# Side-chain changes in a minibinder against a GIY-YIG domain-containing protein

The target was a GIY-YIG domain-containing protein.

Target sequence: MPTKRPGRYWAYLLQCADGTYYAGSTNDVAGRIRLHNAGRGAKYVRGRAPASLVYMKRYHSCSTAMAAEWRLKRLTRREKMRLALAYKRVKHGAPLHY

Starting binder sequence: DKQISREAVRQFEQDQIIFESLIRGFIEEVRRAIENGTLDYEEVKADYRDLIQIMLDELEEDLKDIEEEQ

Computed backbone of the complex, before any changes:
């Protein structure tokens, strides 16, 4: 019987071309973004391409990633913007590299 | 198990940075509202409350991930 491995799931936030935000969850962030931008993803994003990734977090299960997606969807547009800006600081300005 | 543990710690550290940045931003927005006499800080509080609670929930999830790897 094969040993169960931890899952690789993500909840994420995209900023669309019109400045609005889209929250989702997936097991393949890069592939999902490609589908969105190729017009094969969510209906909301297809009308607002291109979209860029502005936040993501990994989870071990689909259910926890989906719960996180729901939390992201509850945020106002301004709260999503604030989260994206804070995440940008993690990527670009984290002082922990030393 | 040790690779999973290091990943969970990294996620906690990232969420900590996000949380600190949001708290600092909240305080700056409230301070600015007071200085400008707009007194609209109740709206600022409402805008941040759900986000701050969500980040607390994420930190708790990160701790569960770390504990489960023990």
């Amino acid at each position: 019987m094969p040993t169960k491995r931890p899952g690789r799931y993500w909840a994420y936030l995209l900023q669309c071309a019109d400045g609005t935000y889209y929250a989702g969850s997936t097991n393949d962030v890069a592939g999902r973004i490609r589908l969105h931008n190729a017009g094969r993803g969510a209906k909301y994003v297809r009308g607002r391409a291109p979209a860029s990734l502005v936040y993501m977090k990994r989870y071990h299960s689909c259910s926890t990633a989906m719960a996180a997606e729901w939390r992201l969807k509850r945020l106002t547009r301004r709260e999503k913007m604030r989260l994206a800006l804070a995440y940008k600081r993690v990527k670009h300005g984290a002082p922990l590299h030393y | 198990d040790k690779q999973i543990s290091r990943e969970a710690v990294r996620q906690f550290e990232q969420d900590q940075i996000i949380f600190e940045s949001l708290i600092r931003g909240f305080i700056e927005e409230v301070r600015r509202a007071i200085e400008n006499g707009t007194l609209d800080y109740e709206e600022v509080k409402a805008d941040y409350r759900d986000l701050i609670q969500i980040m607390l929930d994420e930190l708790e999830e990160d701790l569960k991930d770390i504990e489960e790897e023990q």

All structures and effects on binding were computed, and none has been tested by experiment.

## 1. D15E, E43F and M55P

Relative to the starting design, the D15E/E43F/M55P mutant was predicted to be strongly affinity-reducing. Binder Asp15 had formed a salt bridge with target Lys57, while Glu43 and Met55 had only grazed the target. The mutant could not be placed reliably. Proline may have distorted the binder's second helix, but its effect was not isolated.

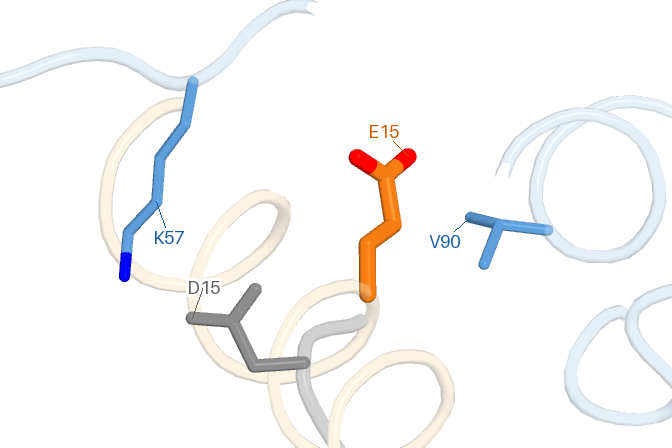
D15E laid onto the earlier pose near target Lys57 and Val90, with the old side chain gray, the new one orange and target residues blue. In every panel, a dashed line is a polar contact in that particular model; a bond that most other predictions lack is treated as absent in the text.

## 2. I17Q and D47Q

The predicted outcome of I17Q and D47Q for engagement of the target was an improvement. Binder position 17 lay against target Val90 before and after. At binder position 47, a salt bridge to target Arg78 gave way to packing against that arginine and hydrogen bonds to both it and Arg82. This wider reach may have outweighed the contacts lost between binder Gln14 and target Val90 and between binder Ile18 and target Ala86. Both changes were carried forward.

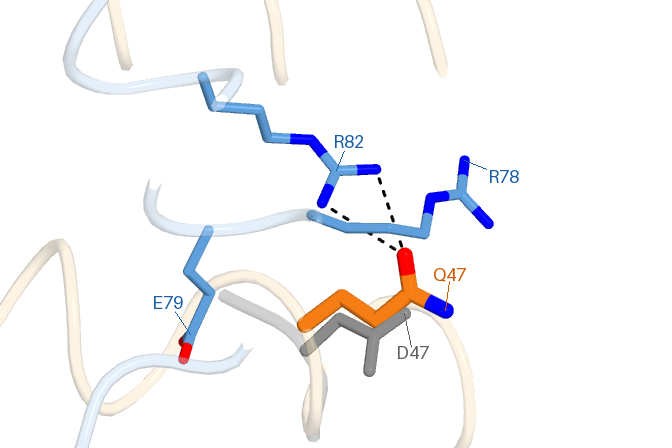
D47Q with target Arg78, Glu79 and Arg82.

## 3. Q47H, D50N and D62S

What Q47H, D50N and D62S produced was weaker predicted binding than that of the best design so far. Binder His47 contacted target Thr76 and Glu79 in place of the arginines, and binder Ser62 offered target Lys57 a hydrogen bond in place of a salt bridge. Binder Asn50 replaced a like-charge pairing with target Glu79 by a hydrogen bond, which apparently did not compensate.

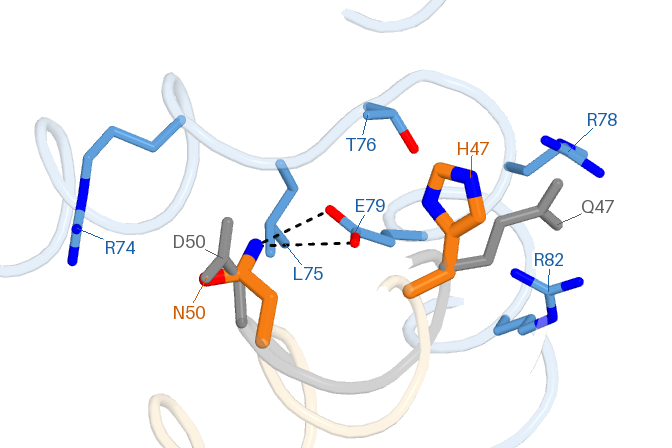
Q47H and D50N with target Thr76, Arg78, Glu79 and Arg82.

## 4. Q17Y and L51N

For the Q17Y/L51N mutant, the computed verdict was a severely impaired binder. Binder Gln17 had touched target Val90, and binder Leu51 had nestled among target Leu75, Glu79 and Leu83. No dependable complex emerged, possibly because a short polar amide was a poor partner for the target's leucines, although the new tyrosine may have contributed.

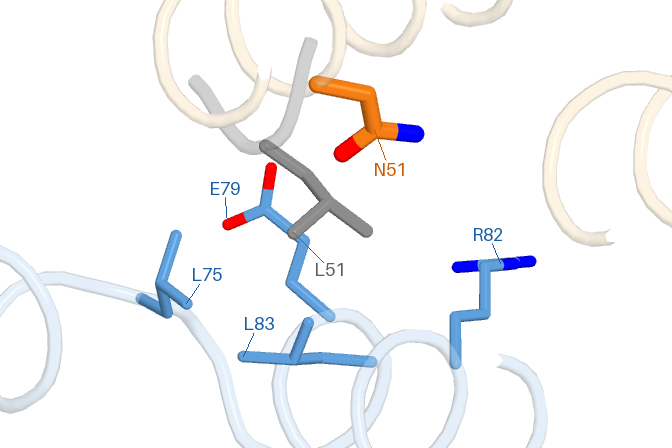
L51N laid onto the earlier pose, with target Leu75, Glu79, Arg82 and Leu83.

## 5. I18T

Binding after I18T was, by prediction, greatly reduced. Ile18, on the binder's first helix, had rested against target Tyr87 and Val90, and the mutant had no well-defined placement. Threonine is smaller and more polar, so it probably covered this hydrophobic patch too poorly for the remaining interface to compensate.

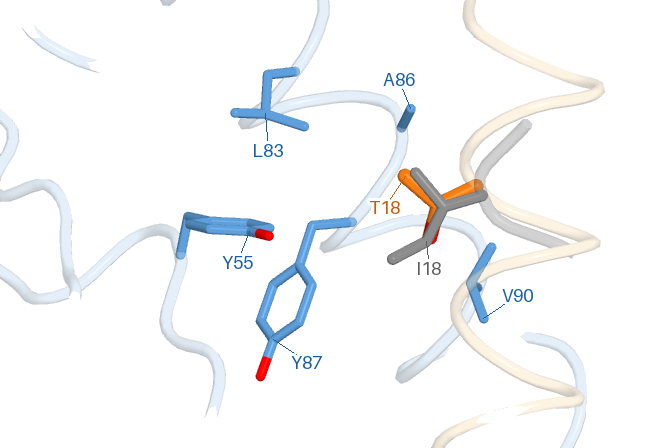
I18T with target Tyr55, Leu83, Ala86, Tyr87 and Val90.

## 6. E29S, Y48K and D50A

In the modelled complex, the combination of E29S, Y48K and D50A was sharply affinity-reducing. Target Arg82 had been held by a salt bridge from binder Glu29 and by packing and a hydrogen bond from binder Tyr48. The new geometry was uncertain, but removing these partners and bringing a lysine near the arginine plausibly cost more than any repulsion relieved at binder position 50.

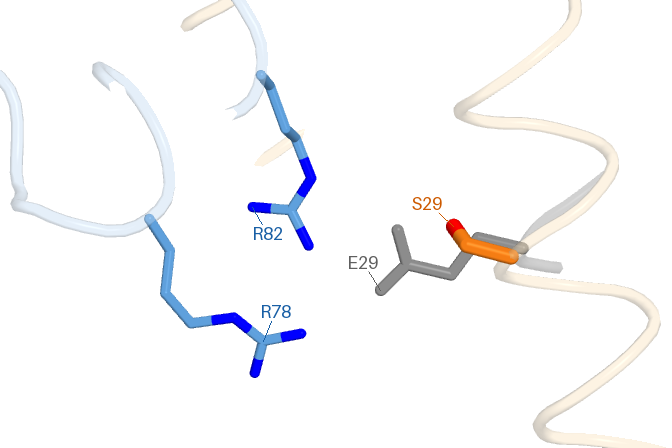
E29S laid onto the earlier pose, with target Arg78 and Arg82.

## 7. L51Q

The outcome of L51Q for target engagement was a large predicted loss. Without binder Leu51 against target Leu75, Glu79 and Leu83, no convincing arrangement was found. This change was made alone, so it pointed more directly to a need for a nonpolar side chain here.

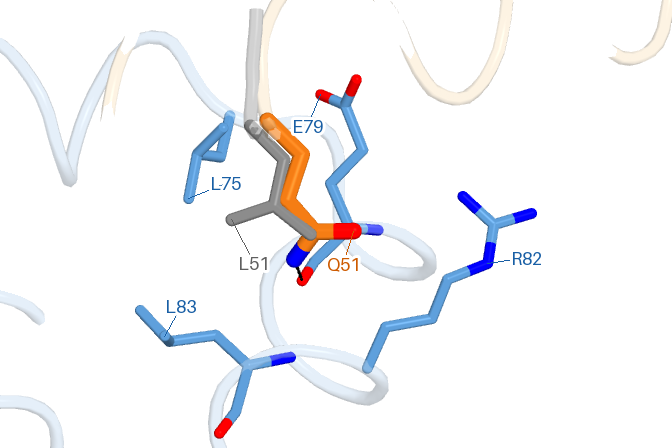
L51Q with target Leu75, Glu79, Arg82 and Leu83.

## 8. L51Y

L51Y produced far weaker modelled binding. How the tyrosine would meet the same target patch remained unresolved. Its rigid, hydroxyl-bearing ring may have been too bulky for the space that binder Leu51 had filled, suggesting that shape mattered alongside polarity.

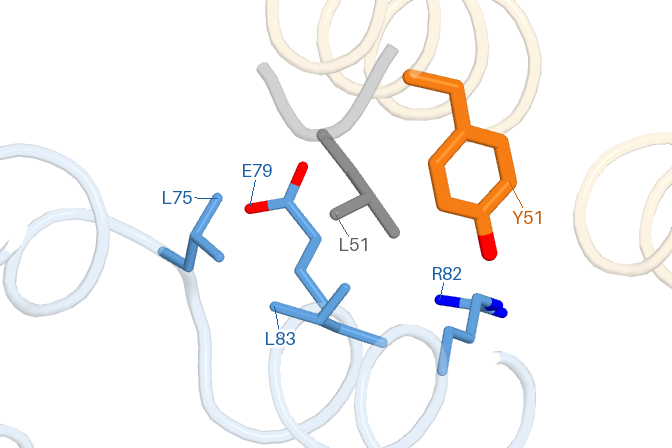
L51Y laid onto the earlier pose, with target Leu75, Glu79, Arg82 and Leu83.

## 9. D15E, L22K and E58R

The predicted verdict on the D15E/L22K/E58R mutant was a greatly impaired binder. Binder Glu58 had formed salt bridges with target Lys57 and Arg71 and a hydrogen bond with target Tyr59. Binder Asp15 had also paired with that lysine, and binder Leu22 had leaned on target Arg82 and Ala86. No credible complex remained. Adding positive charge opposite these basic residues was a likely cause, though no single change could be blamed.

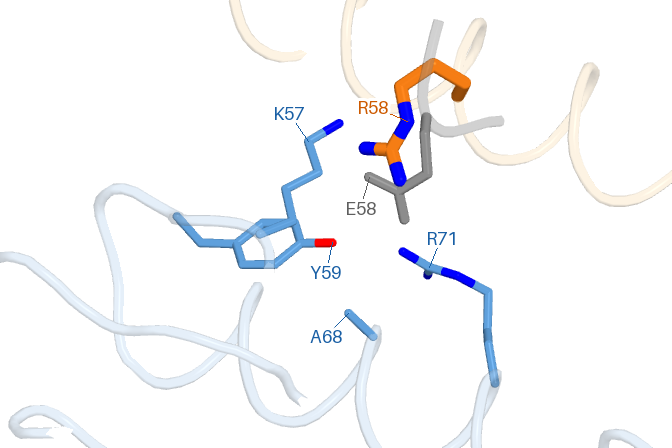
E58R laid onto the earlier pose, with target Lys57, Tyr59, Ala68 and Arg71.

## 10. Y48D

Binding after Y48D was expected to be much reduced. Binder Tyr48 had both packed against and hydrogen-bonded to target Arg82, and the mutant could not be positioned with confidence. Although aspartate complements arginine in charge, it presumably lacked the reach and surface of the ring.

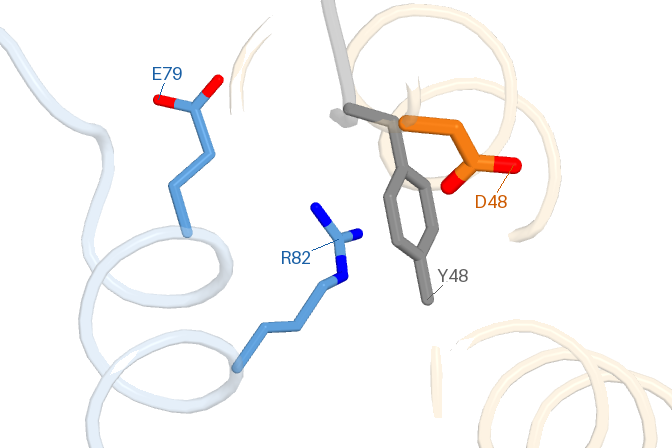
Y48D with target Glu79 and Arg82.

## 11. R10Q and D15S

The R10Q/D15S mutant was computed to be affinity-reducing. Binder position 10 made no lasting contact in either form, while Ser15 traded the salt bridge to target Lys57 for a hydrogen bond. Farther away, binder Tyr48 and Ile54 lost their respective contacts with target Arg82 and Arg71, as binder Glu43 paired with target Arg78 and binder Asp57 met target Arg71. This rearrangement may have mattered as much as the lost charge.

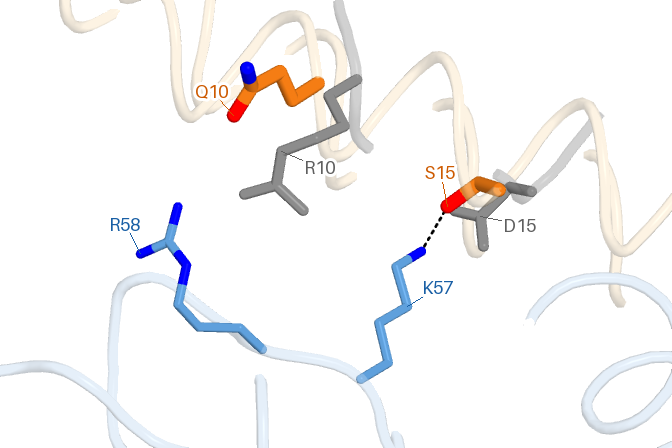
D15S and R10Q with target Lys57 and Arg58.

## 12. S21G and L51F

The modelled outcome of S21G and L51F was a heavy loss of engagement. Binder Ser21 had touched target Ala86, and binder Leu51 had sat against target Leu75, Glu79 and Leu83. The mutant yielded no trustworthy structure of the complex. Glycine could have loosened the first helix, and phenylalanine, like tyrosine, could have crowded its site.

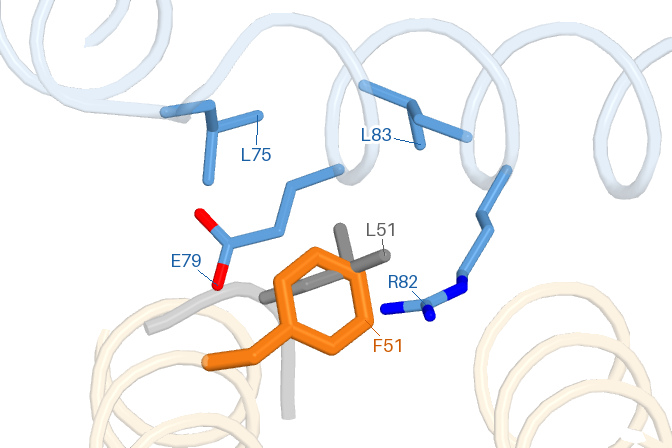
L51F with target Leu75, Glu79, Arg82 and Leu83.

## 13. E7L

What E7L produced was essentially unaltered predicted binding. The salt bridge from binder Glu7 to target Arg58 became a packing contact between leucine and the same arginine. The exchange appeared roughly even, and the best design so far kept its glutamate.

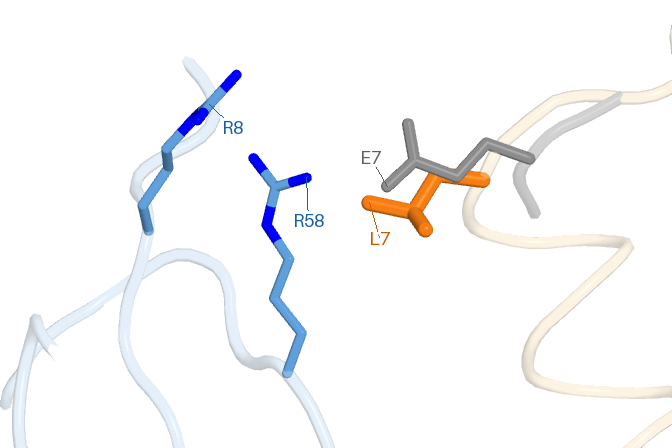
E7L with target Arg8 and Arg58.

## 14. I54F

For the I54F mutant, the computed verdict was an improved binder. On the binder's second helix, Ile54 had contacted target Arg71 and Leu75, whereas Phe54 reached target Tyr55, Arg71, Leu72 and Leu83. Binder Asp57 also settled against target Arg71. The ring seemed to fill a largely hydrophobic hollow that isoleucine had only partly occupied, and the change was carried forward.

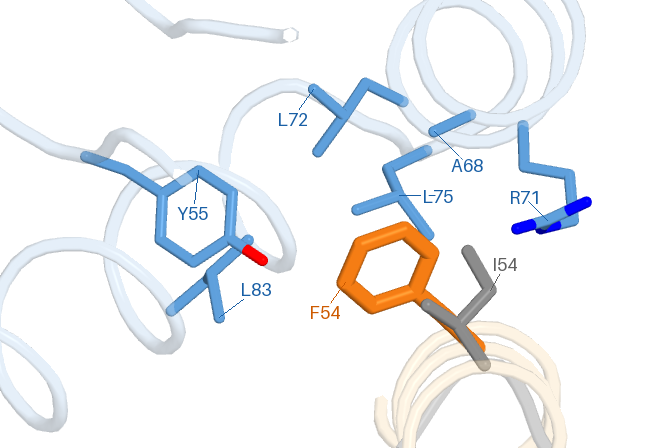
I54F with target Tyr55, Arg71, Leu72, Leu75 and Leu83.

## 15. E13K, I18T and L51I

Binding after E13K, I18T and L51I was reduced in the prediction. Binder position 13 stayed clear of the interface, and Thr18 touched target Ala86 instead of Tyr87 and Val90. Binder Leu51, which by now packed against target Glu79 and Arg82, gave way to an isoleucine that met target Leu75, Glu79 and Leu83 but lacked the leucine's backbone hydrogen bond with Glu79. Unlike I18T alone, this mutant retained a defined placement, perhaps helped by binder Phe54.

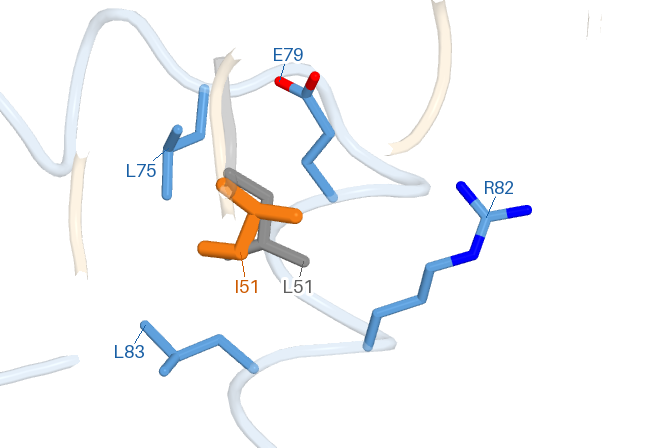
L51I with target Leu75, Glu79, Arg82 and Leu83.

## 16. E13K and D57A

The E13K/D57A mutant was predicted to be about affinity-neutral. Binder Lys13 again made no persistent contact, and binder Ala57 touched target Arg71 as aspartate had, suggesting that the carboxylate contributed little. Neither change was retained.

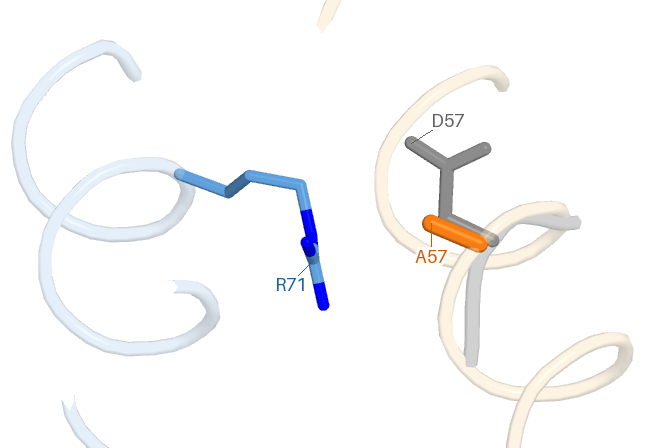
D57A with target Arg71.

## 17. D15T, R24D and G25I

The computed outcome of D15T, R24D and G25I for target engagement was an improvement. Binder Gly25 and Arg24 had made no stable contact, but Ile25 lay across target Leu85, Ala86 and Arg89, and binder Asp24 just brushed that arginine. Binder Thr15 replaced the salt bridge to target Lys57 with a hydrogen bond.

Elsewhere, binder Glu28 gained a salt bridge to target Arg89, binder Ser21 a hydrogen bond to the backbone of target Ala86, and binder Phe54 a contact with target Leu75. Binder Leu22 left target Ala86, and binder Leu51 lost its backbone hydrogen bond with target Glu79. Broader packing along the target helix was a plausible explanation, although the contributions were not separated. All three changes were carried forward.

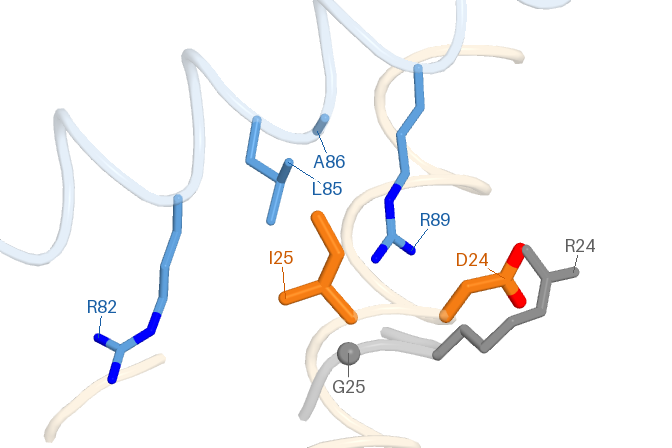
G25I and R24D with target Arg82, Leu85, Ala86 and Arg89.

## 18. Y48F and L51Q

Y48F and L51Q produced much weaker predicted binding than that of the best design so far. The binder lost the tyrosine hydroxyl available to hydrogen-bond with target Arg82 and the leucine that rested on target Leu75 and Glu79, and its placement became unreliable. Since L51Q had been damaging alone, the cost of Y48F could not be judged.

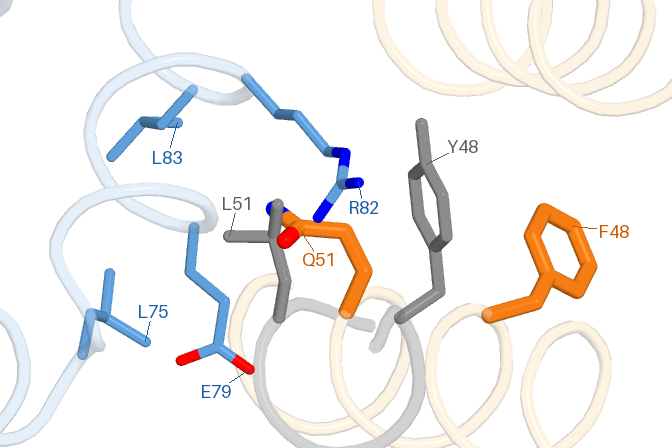
L51Q and Y48F laid onto the earlier pose, with target Leu75, Glu79, Arg82 and Leu83.

## What the predictions favored

The best design overall was mutant 17, which carried D15T, I17Q, R24D, G25I, D47Q and I54F. It had a confidently modelled interface and was predicted to bind far better than the starting design.

Final binder sequence: DKQISREAVRQFEQTQQIFESLIDIFIEEVRRAIENGTLDYEEVKAQYRDLIQFMLDELEEDLKDIEEEQ

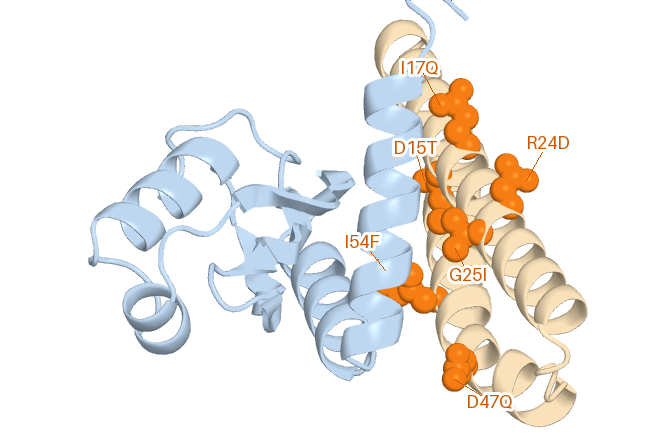
The final complex, with the target pale blue, the binder pale orange and side chains that differ from the start as orange spheres.

The predictions favored a hydrophobic center with closely matched shapes. On the binder, this meant Ile18 against target Tyr87 and Val90, Leu51 against target Leu75 and Glu79, and an aromatic Phe54 among target Tyr55, Leu72 and Leu83. Binder Ile25, introduced alongside other changes, extended the packing to target Leu85 and Ala86.

Around this center, the favored designs met the target's basic residues with acidic or hydrogen-bonding side chains. Binder Glu29, Gln47 and Tyr48 engaged target Arg82, binder Glu58 and Asp62 paired with target Lys57, and binder Glu28 paired with target Arg89. Binder positions 7, 13 and 57 tolerated the changes tried.

The predictions argued against a polar or aromatic residue at binder position 51, threonine at 18 and aspartate at 48. Less certainly, because they came only in combination, they also disfavored proline or glycine introduced into the helices and positive charge at binder positions 22, 48 and 58.